The target is a nucleotidyltransferase domain-containing protein from Thermoflexus: MPQGWQEVVPGIRIHMGRLRRAARALGLQVIFLFGSRAQGRPHRASDVDLAVRAASPRWRDWRWQLRCIRELAEAVEGAEVDVAFLNQASPELLWEACQGILLYEDQPLRGASLHSYTLRLYEDHEKLRRAALRALRRSHGRAKASRRSAR

The starting binder is a 119-residue nanobody: QVQLVETGGGLVQPGGSLRLSCAASGFAVSKYYIGWARQVPGKGLEWVSRIGRHGNTMYQDSVKGRFTISRDNAKSTVYLQMNSLKPEDTAVYYCAKLPDPATFEADLWGQGTQVTVSS

Backbone model:
């Protein structure tokens, strides 16, 4: 397994050994690289977006969250690091993160298992969102019909 | 022109609620961390909550469970819903643009809105 610096996207290098050590010390299950940098958009000042899932409820502690950002930033060269915490992410964020580049997993197939879960969650959320949009269109149509009837 | 404007402050009794709004102009709120800080009388400025580009939130321990930060990108506005207010929450509340996720260093501040929690 690579232990040194790797250019994972143009202009951004990640030290794989530091990343793995930080992930273990922080108790992370996965790290994905996602967002505009993962999709090759050129931007000199844009952050590197890392999505992480913590194994414990420490992710709720803001001091731990800042430590997580700082420690992961030490493994990244070429940009500032932003971290999205997947433990309470929306289905849209979970889905977006899983489309990215898997940089770390604490066990074999952890990333694949999360991806499968996220796909099911995202599909269920889309069904609910589409149903809500249909209901809103039905409500809007009733409002229009009501105004016309009162004319 | 780039600015943040806070509204929604006022006088409320202990246990009451207020919703603060932070309207942004001249930039997209979805591209930055936006946070709330407060100036408590006789004390320094302290952070309260922030919301990140991906919707992730942070809360200071003393407000967790009582305050909720949210964002409406279409209205370019960040909200702070404050429930179960206590006299200790009395402060001037400021909205801030935070360019670096690793800190609470702001590069843009609003003018502030007064929140007073008193019997």
């Amino acid at each position: 397994m690579p232990q040194g610096w790797q250019e994972v996207v143009p202009g951004i290098r990640i030290h794989m050994g530091r990343l793995r050590r930080a992930a273990r010390a922080l108790g992370l299950q996965v790290i994905f690289l996602f967002g505009s940098r993962a999709q090759g958009r050129p931007h000199r000042a844009s952050d590197v977006d890392l999505a992480v899932r913590a194994a414990s409820p420490r992710w709720r502690d803001w001091r731990w969250q800042l430590r997580c950002i700082r420690e992961l930033a030490e493994a990244v060269e070429g940009a500032e690091v932003d971290v999205a915490f997947l433990n309470q992410a929306s289905p849209e964020l979970l889905w977006e993160a899983c489309q990215g580049i898997l940089l770390y997993e604490d066990q074999p197939l952890r990333g694949a298992s999360l991806h499968s879960y996220t796909l099911r969650l995202y599909e269920d959320h889309e069904k609910l969102r589409r149903a809500a949009l249909r209901a809103l269109r039905r409500s809007h149509g009733r409002a229009k019909a009501s105004r016309r009837s009162a004319r | 022109q780039v600015q943040l404007v806070e509204t929604g402050g006022g006088l409320v009794q202990p246990g009451g609620s207020l919703r603060l709004s932070c309207a942004a102009s001249g930039f997209a709120v979805s591209k930055y961390y936006i946070g709330w800080a407060r100036q408590v009388p006789g004390k320094g400025l302290e952070w309260v909550s922030r919301i990140g580009r991906h919707g992730n939130t942070m809360y200071q321990d003393s407000v967790k469970g009582r305050f909720t930060i949210s964002r409406d990108n279409a209205k370019s506005t960040v909200y702070l819903q404050m429930n179960s207010l206590k006299p200790e929450d009395t402060a001037v509340y400021y909205c801030a643009k935070l360019p670096d996720p690793a800190t609470f260093e702001a590069d843009l501040w609003g003018q502030g809105t007064q929140v007073t929690v008193s019997s």

The site has an acidic patch (target Asp47, Asp49, Glu80 and Asp82), nonpolar side chains such as Phe34 and Ala84, and a helical stretch carrying Trp62, Leu66 and Arg70. The binder meets it with all three CDR loops and part of its framework. Residues are numbered sequentially along each chain, without an antibody scheme. All structures and binding effects here are model predictions, not experimental findings. Each candidate is made from, and compared with, the best design so far, called the parent.

Say we engineer Tyr33Lys and Ala102Leu into the binder: gain, loss, or no real change in binding? A large predicted loss. In the parent, Tyr33 in CDR1 rests against target Asp82 and hydrogen-bonds to it, while the backbone of Ala102 in CDR3 bonds to target Arg70. The candidate cannot be placed reliably on the target, so its contacts are unknown, and either edit could be responsible.

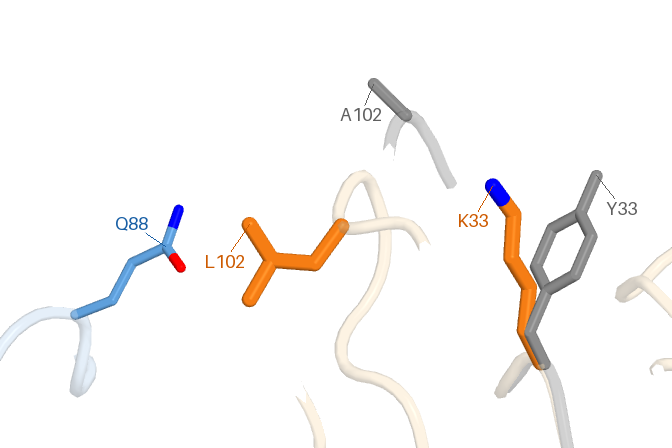
Tyr33Lys and Ala102Leu with target Gln88, the parent overlaid on the new pose, showing old side chains in gray, new ones in orange and target residues in blue. Each close-up shows one of several predicted models, with close polar atoms joined by dashes; the text counts only contacts that most of the models share.

Good or bad for binding: Arg53Tyr? Very bad, the model predicts. Binder Arg53, in CDR2, forms salt bridges with target Asp47, Asp49 and Asp82. With tyrosine there, no trustworthy pose emerges. A neutral ring probably cannot replace a positive group that engages a whole cluster of carboxylates.

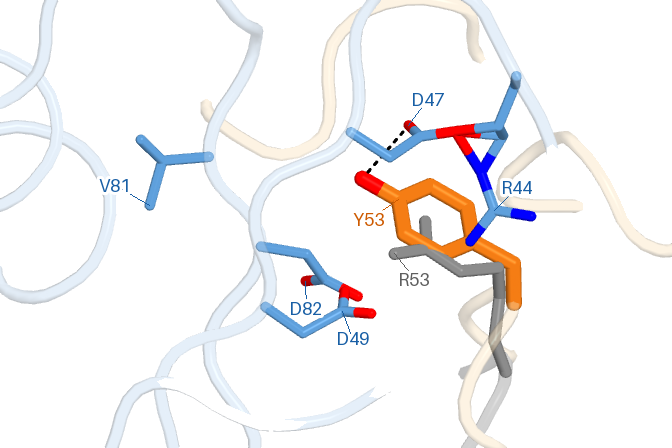
Arg53Tyr with target Arg44, Asp47, Asp49, Val81 and Asp82.

Would swapping the parent for the candidate with Asn56Tyr and Thr57Asn improve our hit? No, a large setback is predicted. In the parent's CDR2, Asn56 lies against target Ala84 and Thr57 grazes target Gln65. The candidate's position on the target is uncertain. Tyrosine may be too bulky here, but its effect cannot be separated from that of the neighboring edit.

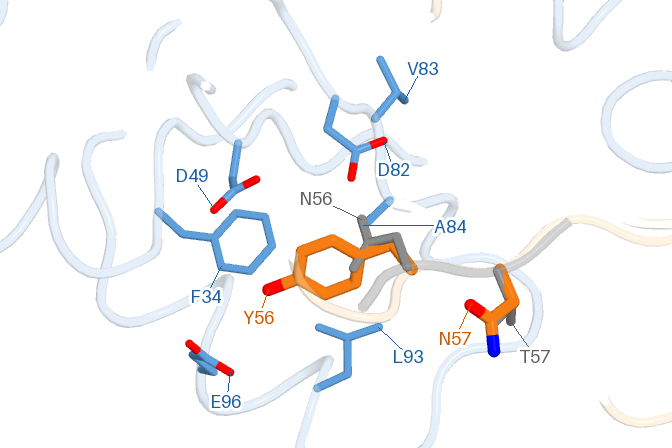
Asn56Tyr and Thr57Asn, with the parent overlaid on the new pose and target residues including Phe34, Asp49, Ala84 and Leu93.

Is a candidate with Tyr33His and Asn56Ile likely to gain or lose affinity? It is expected to lose a great deal. The edits shorten the binder ring that reaches target Asp82 and put a branched hydrocarbon in place of the amide beside target Ala84. Isoleucine might seem a good partner for alanine, but the pair yields no dependable pose to show what either residue does.

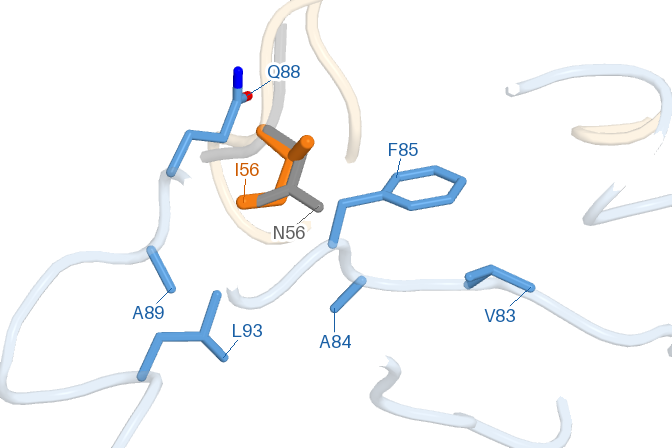
Asn56Ile with target Val83, Ala84, Phe85, Gln88, Ala89 and Leu93.

After Tyr33Ser and Ala102Tyr, does the binder hold the target more or less avidly? Far less avidly, by prediction. Serine keeps a hydroxyl but lacks the ring that carries it out to target Asp82, while the new tyrosine adds bulk where the binder backbone meets target Arg70. Either could hurt, and the modelled complex is too uncertain to tell.

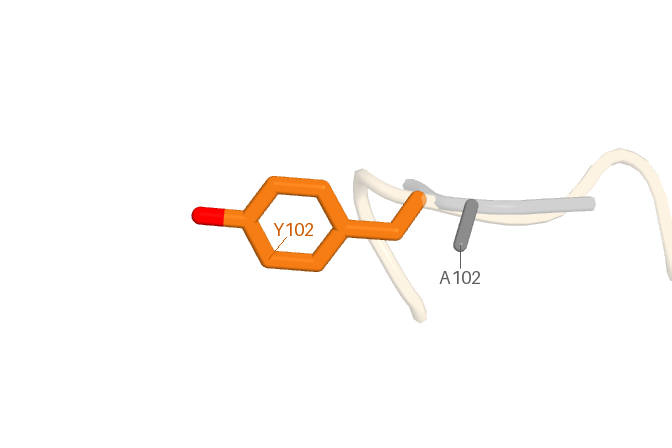
Ala102Tyr, with the parent overlaid on the new pose and no target residue near enough to draw.

Does Asp100Ser sacrifice binding strength? No, predicted strength improves. Binder Asp100, in CDR3, holds a negative charge close to that of target Glu80. Serine is neutral and hydrogen-bonds to the same glutamate, so the gain plausibly comes from exchanging a repulsion for a compatible polar contact. Asp100Ser is carried forward in the new parent.

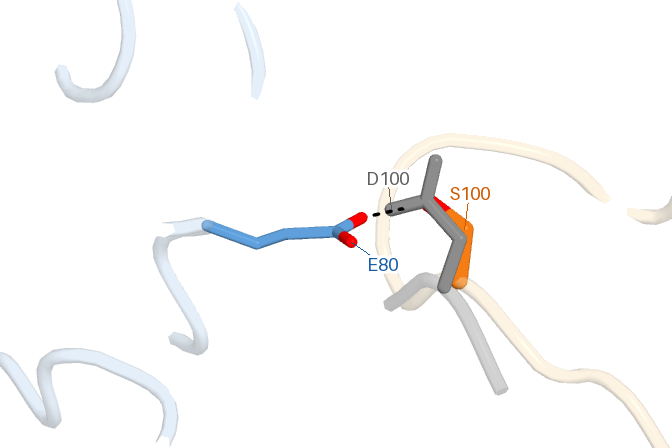
Asp100Ser with target Glu80.

Say we put Tyr33Glu into this parent: gain, loss, or no real change? A large computed loss. Binder Tyr33 offers target Asp82 a ring to lean on and a hydrogen bond, whereas glutamate would confront it with a like charge. No convincing pose is found. This time the edit at position 33 stands alone, so the loss can be assigned to it.

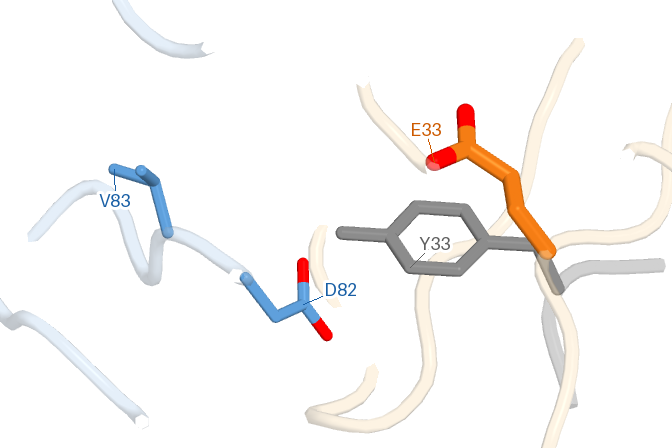
Tyr33Glu with target Asp82 and Val83.

Good or bad for binding: Leu98Phe with Thr103Asp? Good, according to the prediction. In CDR3, position 98 has no lasting contact with the target before or after. Binder Thr103 brushes target Leu66 and Arg70, and Asp103 brushes only the arginine. The new contacts appear in CDR2, where binder Asn56 settles against target Phe85 and binder Thr57 makes a backbone hydrogen bond to target Gln65. The binder may sit a little differently, though neither edit can be credited alone. Both are kept.

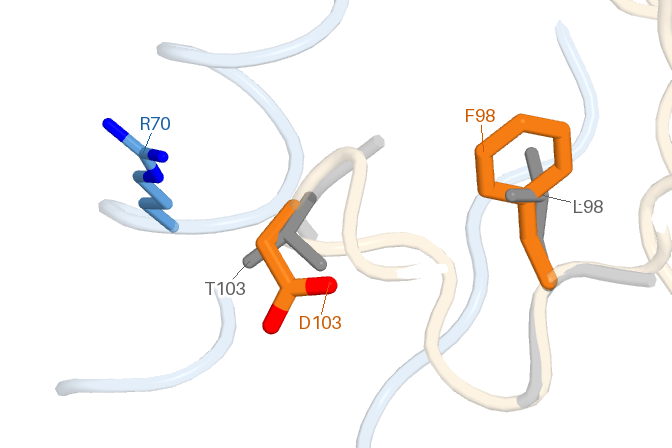
Leu98Phe and Thr103Asp with target Arg70.

Would trading the parent for the candidate with Pro101Ser and Asp103Glu improve our hit? No, it is modelled as a large setback. Binder Pro101, in CDR3, nestles against target Ile69, Glu80 and Asp82. Serine retains only Ile69 of these and adds a hydrogen bond to the backbone of target Val81, while binder Ser100 loses its bond to target Glu80. Binder Glu103 gains a salt bridge with target Arg70, and binder Arg53 gains packing against target Asp82. Losing proline's fit and rigidity may outweigh these additions.

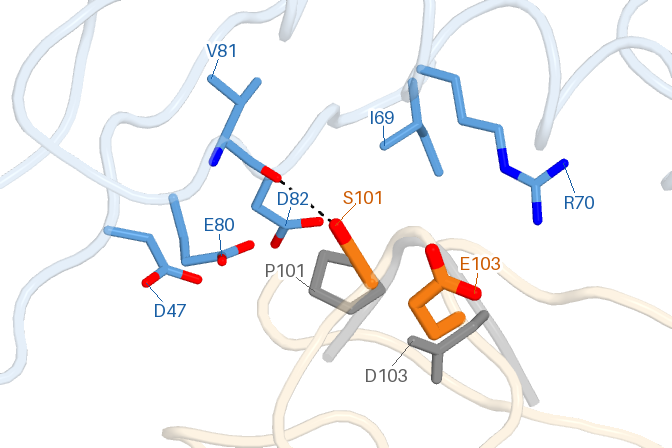
Pro101Ser and Asp103Glu with target Asp47, Ile69, Arg70, Glu80, Val81 and Asp82.

Is affinity likely to rise or fall with Tyr59Asp and Pro99Lys? It is predicted to rise. Before and after, binder position 59 in CDR2 only skims target Trp62, and position 99 in CDR3 only skims target Glu80. Elsewhere, binder Arg53 picks up packing against target Asp82. Lysine could suit the acidic surroundings, but the contacts do not clearly explain the gain. Both edits pass into the new parent.

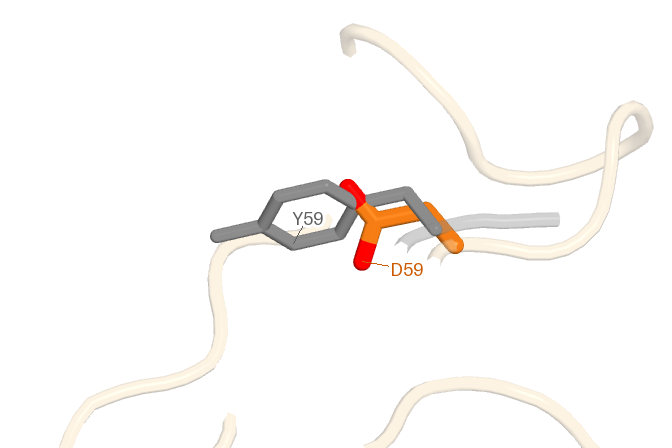
Tyr59Asp, with no target residue near enough to draw.

After Ser100Ala and Phe104Ile, does the binder bind more or less avidly? Much less avidly, the model suggests. Alanine has no hydroxyl to bond with target Glu80. Binder Phe104, in CDR3, presses against target Trp62 and Leu66, whereas the smaller isoleucine hardly reaches Leu66 and Arg70. Salt bridges also vanish between binder Arg53 and target Asp49, and between binder Asp61 and target Arg63. The disturbance seems to spread across the interface, with each edit's share unknown.

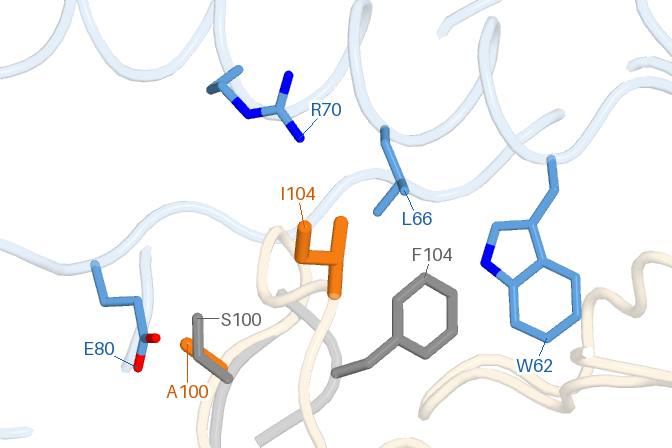
Ser100Ala and Phe104Ile with target Trp62, Leu66, Arg70 and Glu80.

Does His54Met sacrifice binding strength? Yes, predicted strength falls. Binder His54, in CDR2, lies against target Phe34 and Ala84 and hydrogen-bonds to Asp49. Methionine touches all of these, plus target Asp82 and Val83, but the hydrogen bond is gone, as is the packing of binder Arg53 against Asp82. Broader contact apparently does not make up for a polar partner at the edge of the acidic patch.

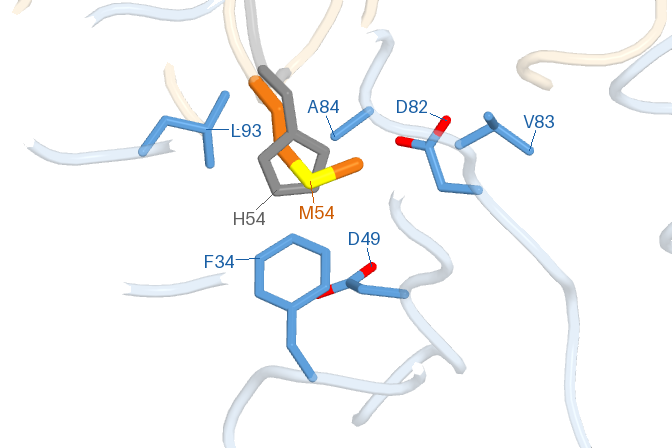
His54Met with target Phe34, Asp49, Asp82, Val83, Ala84 and Leu93.

Say we engineer Arg53Phe into the binder: gain, loss, or no real change? A large loss in modelled binding. Phenylalanine still leans on target Asp82 but cannot form arginine's salt bridges with the aspartate cluster. The backbone bond from binder Thr57 to target Gln65 also goes. Together with the tyrosine result, this suggests that position 53 needs its charge and that bulk is no substitute.

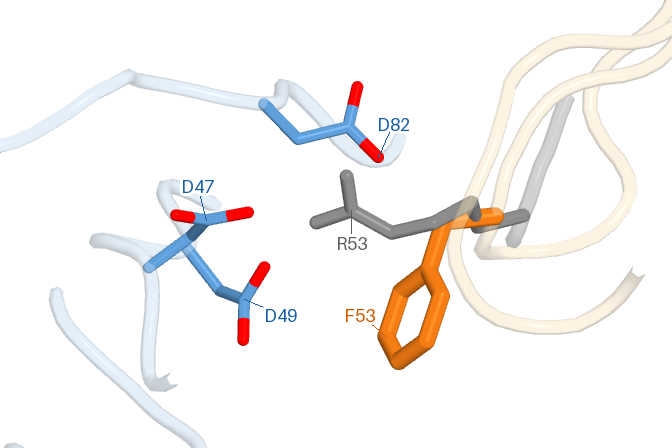
Arg53Phe with target Asp47, Asp49 and Asp82.

Good or bad for binding: Lys99Arg? Neither, as predicted binding stays about the same. Binder Lys99 has only a glancing contact with target Glu80, and arginine makes no persistent contact at all. Exchanging one positive side chain for another at the rim seems to matter little. The parent keeps its lysine.

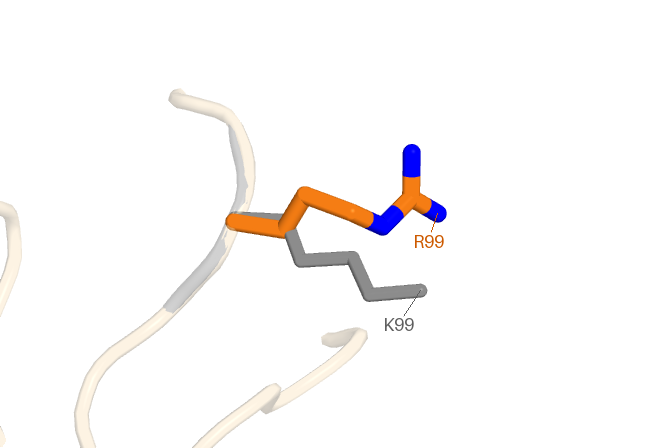
Lys99Arg, with no target residue near enough to draw.

Would replacing the parent with the His54Glu candidate improve our hit? No, a severe setback is computed. Histidine's hydrogen bond to target Asp49 and its fit against Phe34 and Ala84 give way to a complex that cannot be modelled with confidence. A carboxylate here would probably be repelled by Asp49, which may explain why glutamate fares worse than neutral methionine.

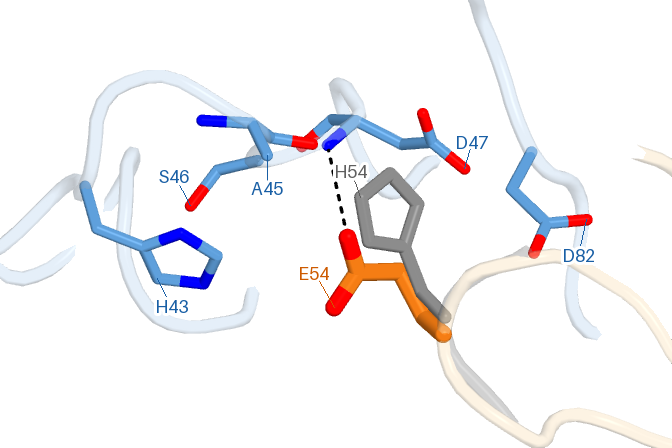
His54Glu, with the parent overlaid on the new pose and target His43, Ala45, Ser46, Asp47 and Asp82.

Is a candidate with Asn56Asp and Pro101Val likely to gain or lose affinity? It is expected to lose heavily. In this parent, Asn56 hydrogen-bonds to target Gln65 and rests on Phe85, while binder Pro101 fits against target Ile69, Glu80 and Asp82. Aspartate replaces a hydrogen-bond donor with a negative charge, and valine removes proline's backbone constraint. Without a reliable pose, neither explanation can be singled out.

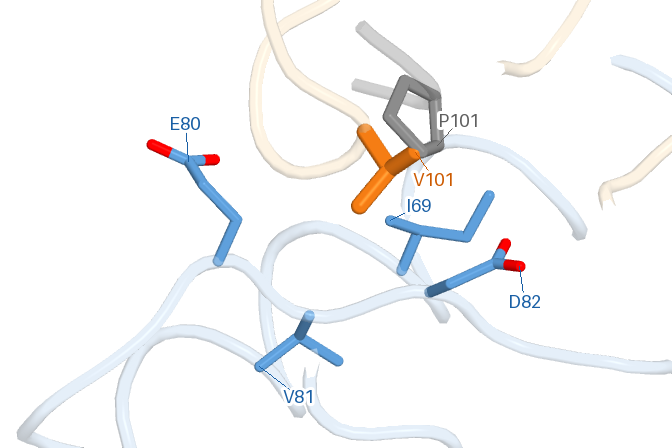
Pro101Val with target Ile69, Glu80, Val81 and Asp82.

After Tyr33Asn, does the binder bind more or less avidly? Less avidly, in the model. Asparagine scarcely reaches target Asp82, losing both tyrosine's hydrogen bond and its packing. Binder Arg53 also stops packing against Asp82, and binder Thr57 loses its backbone bond to target Gln65. Polarity alone seems insufficient at position 33, where tyrosine's length and ring probably both help.

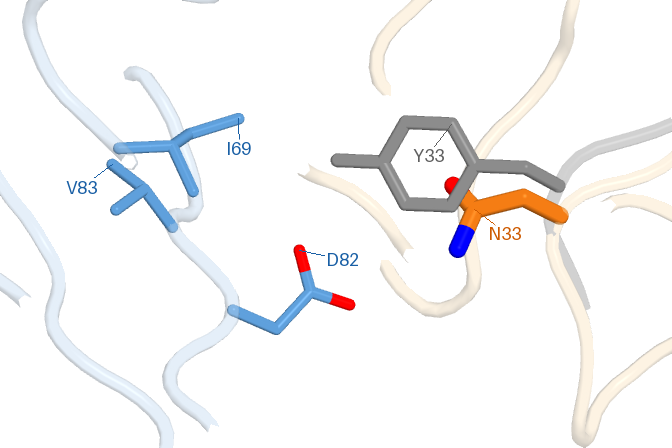
Tyr33Asn with target Ile69, Asp82 and Val83.

Do Asp59Glu and Ala102Thr sacrifice binding strength? No, predicted strength is roughly preserved. Binder position 59 remains acidic and still just grazes target Trp62. Binder Thr102 keeps the backbone bond to target Arg70 and adds packing against Ile69 and Arg70, but target Glu80 loses its hydrogen bond with binder Ser100 and its packing with binder Pro101. These changes may offset one another, and neither edit is kept.

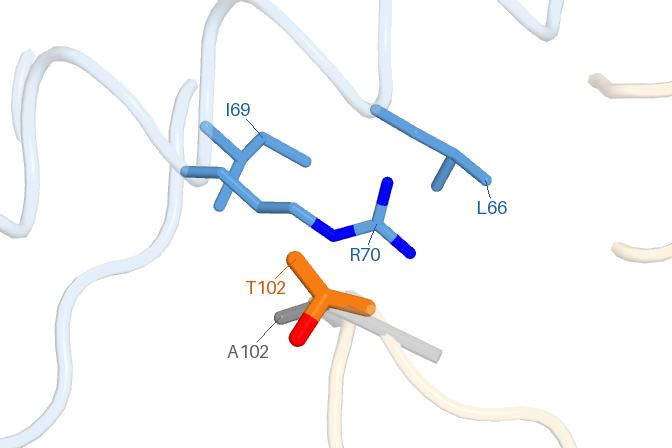
Ala102Thr with target Leu66, Ile69 and Arg70.

The best design overall carries Tyr59Asp, Leu98Phe, Pro99Lys, Asp100Ser and Thr103Asp: QVQLVETGGGLVQPGGSLRLSCAASGFAVSKYYIGWARQVPGKGLEWVSRIGRHGNTMDQDSVKGRFTISRDNAKSTVYLQMNSLKPEDTAVYYCAKFKSPADFEADLWGQGTQVTVSS

It is predicted to bind far better than the starting nanobody, with moderate confidence in the modelled interface.

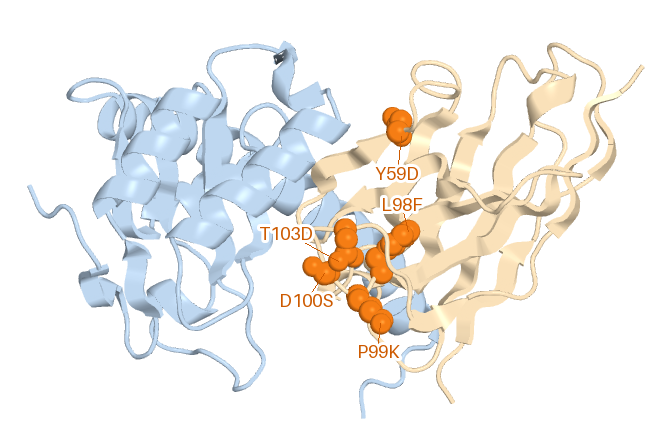
The whole final complex, with the target in pale blue, the binder in pale orange and side chains that differ from the start as orange spheres.

Against this target, the predictions favor a binder that meets the acidic patch with positive charge and hydrogen-bond donors. That means Arg53 for the target's aspartate cluster, Tyr33 for target Asp82, His54 for target Asp49 and its nonpolar neighbors, and a small, neutral Ser100 beside target Glu80. Single edits support each of these choices.

On the weaker evidence of paired edits, they also favor the binder's aromatic Phe104 against target Trp62 and Leu66, its rigid Pro101 against target Ile69, and its Asn56 amide by target Gln65 and Phe85. Binder Trp47 and Met58 cover target Trp62, and binder Asp61 pairs with target Arg63, though no edit tests them. Binder positions 59, 98, 99 and 103 make little contact yet offer room for gains.

The predictions argue against acidic side chains at binder positions 33, 54 and 100, neutral rings at 53, and a shorter side chain at 33. They also caution against judging an edit by the contacts it adds, since extra packing or a new salt bridge can accompany weaker predicted binding when established contacts are lost.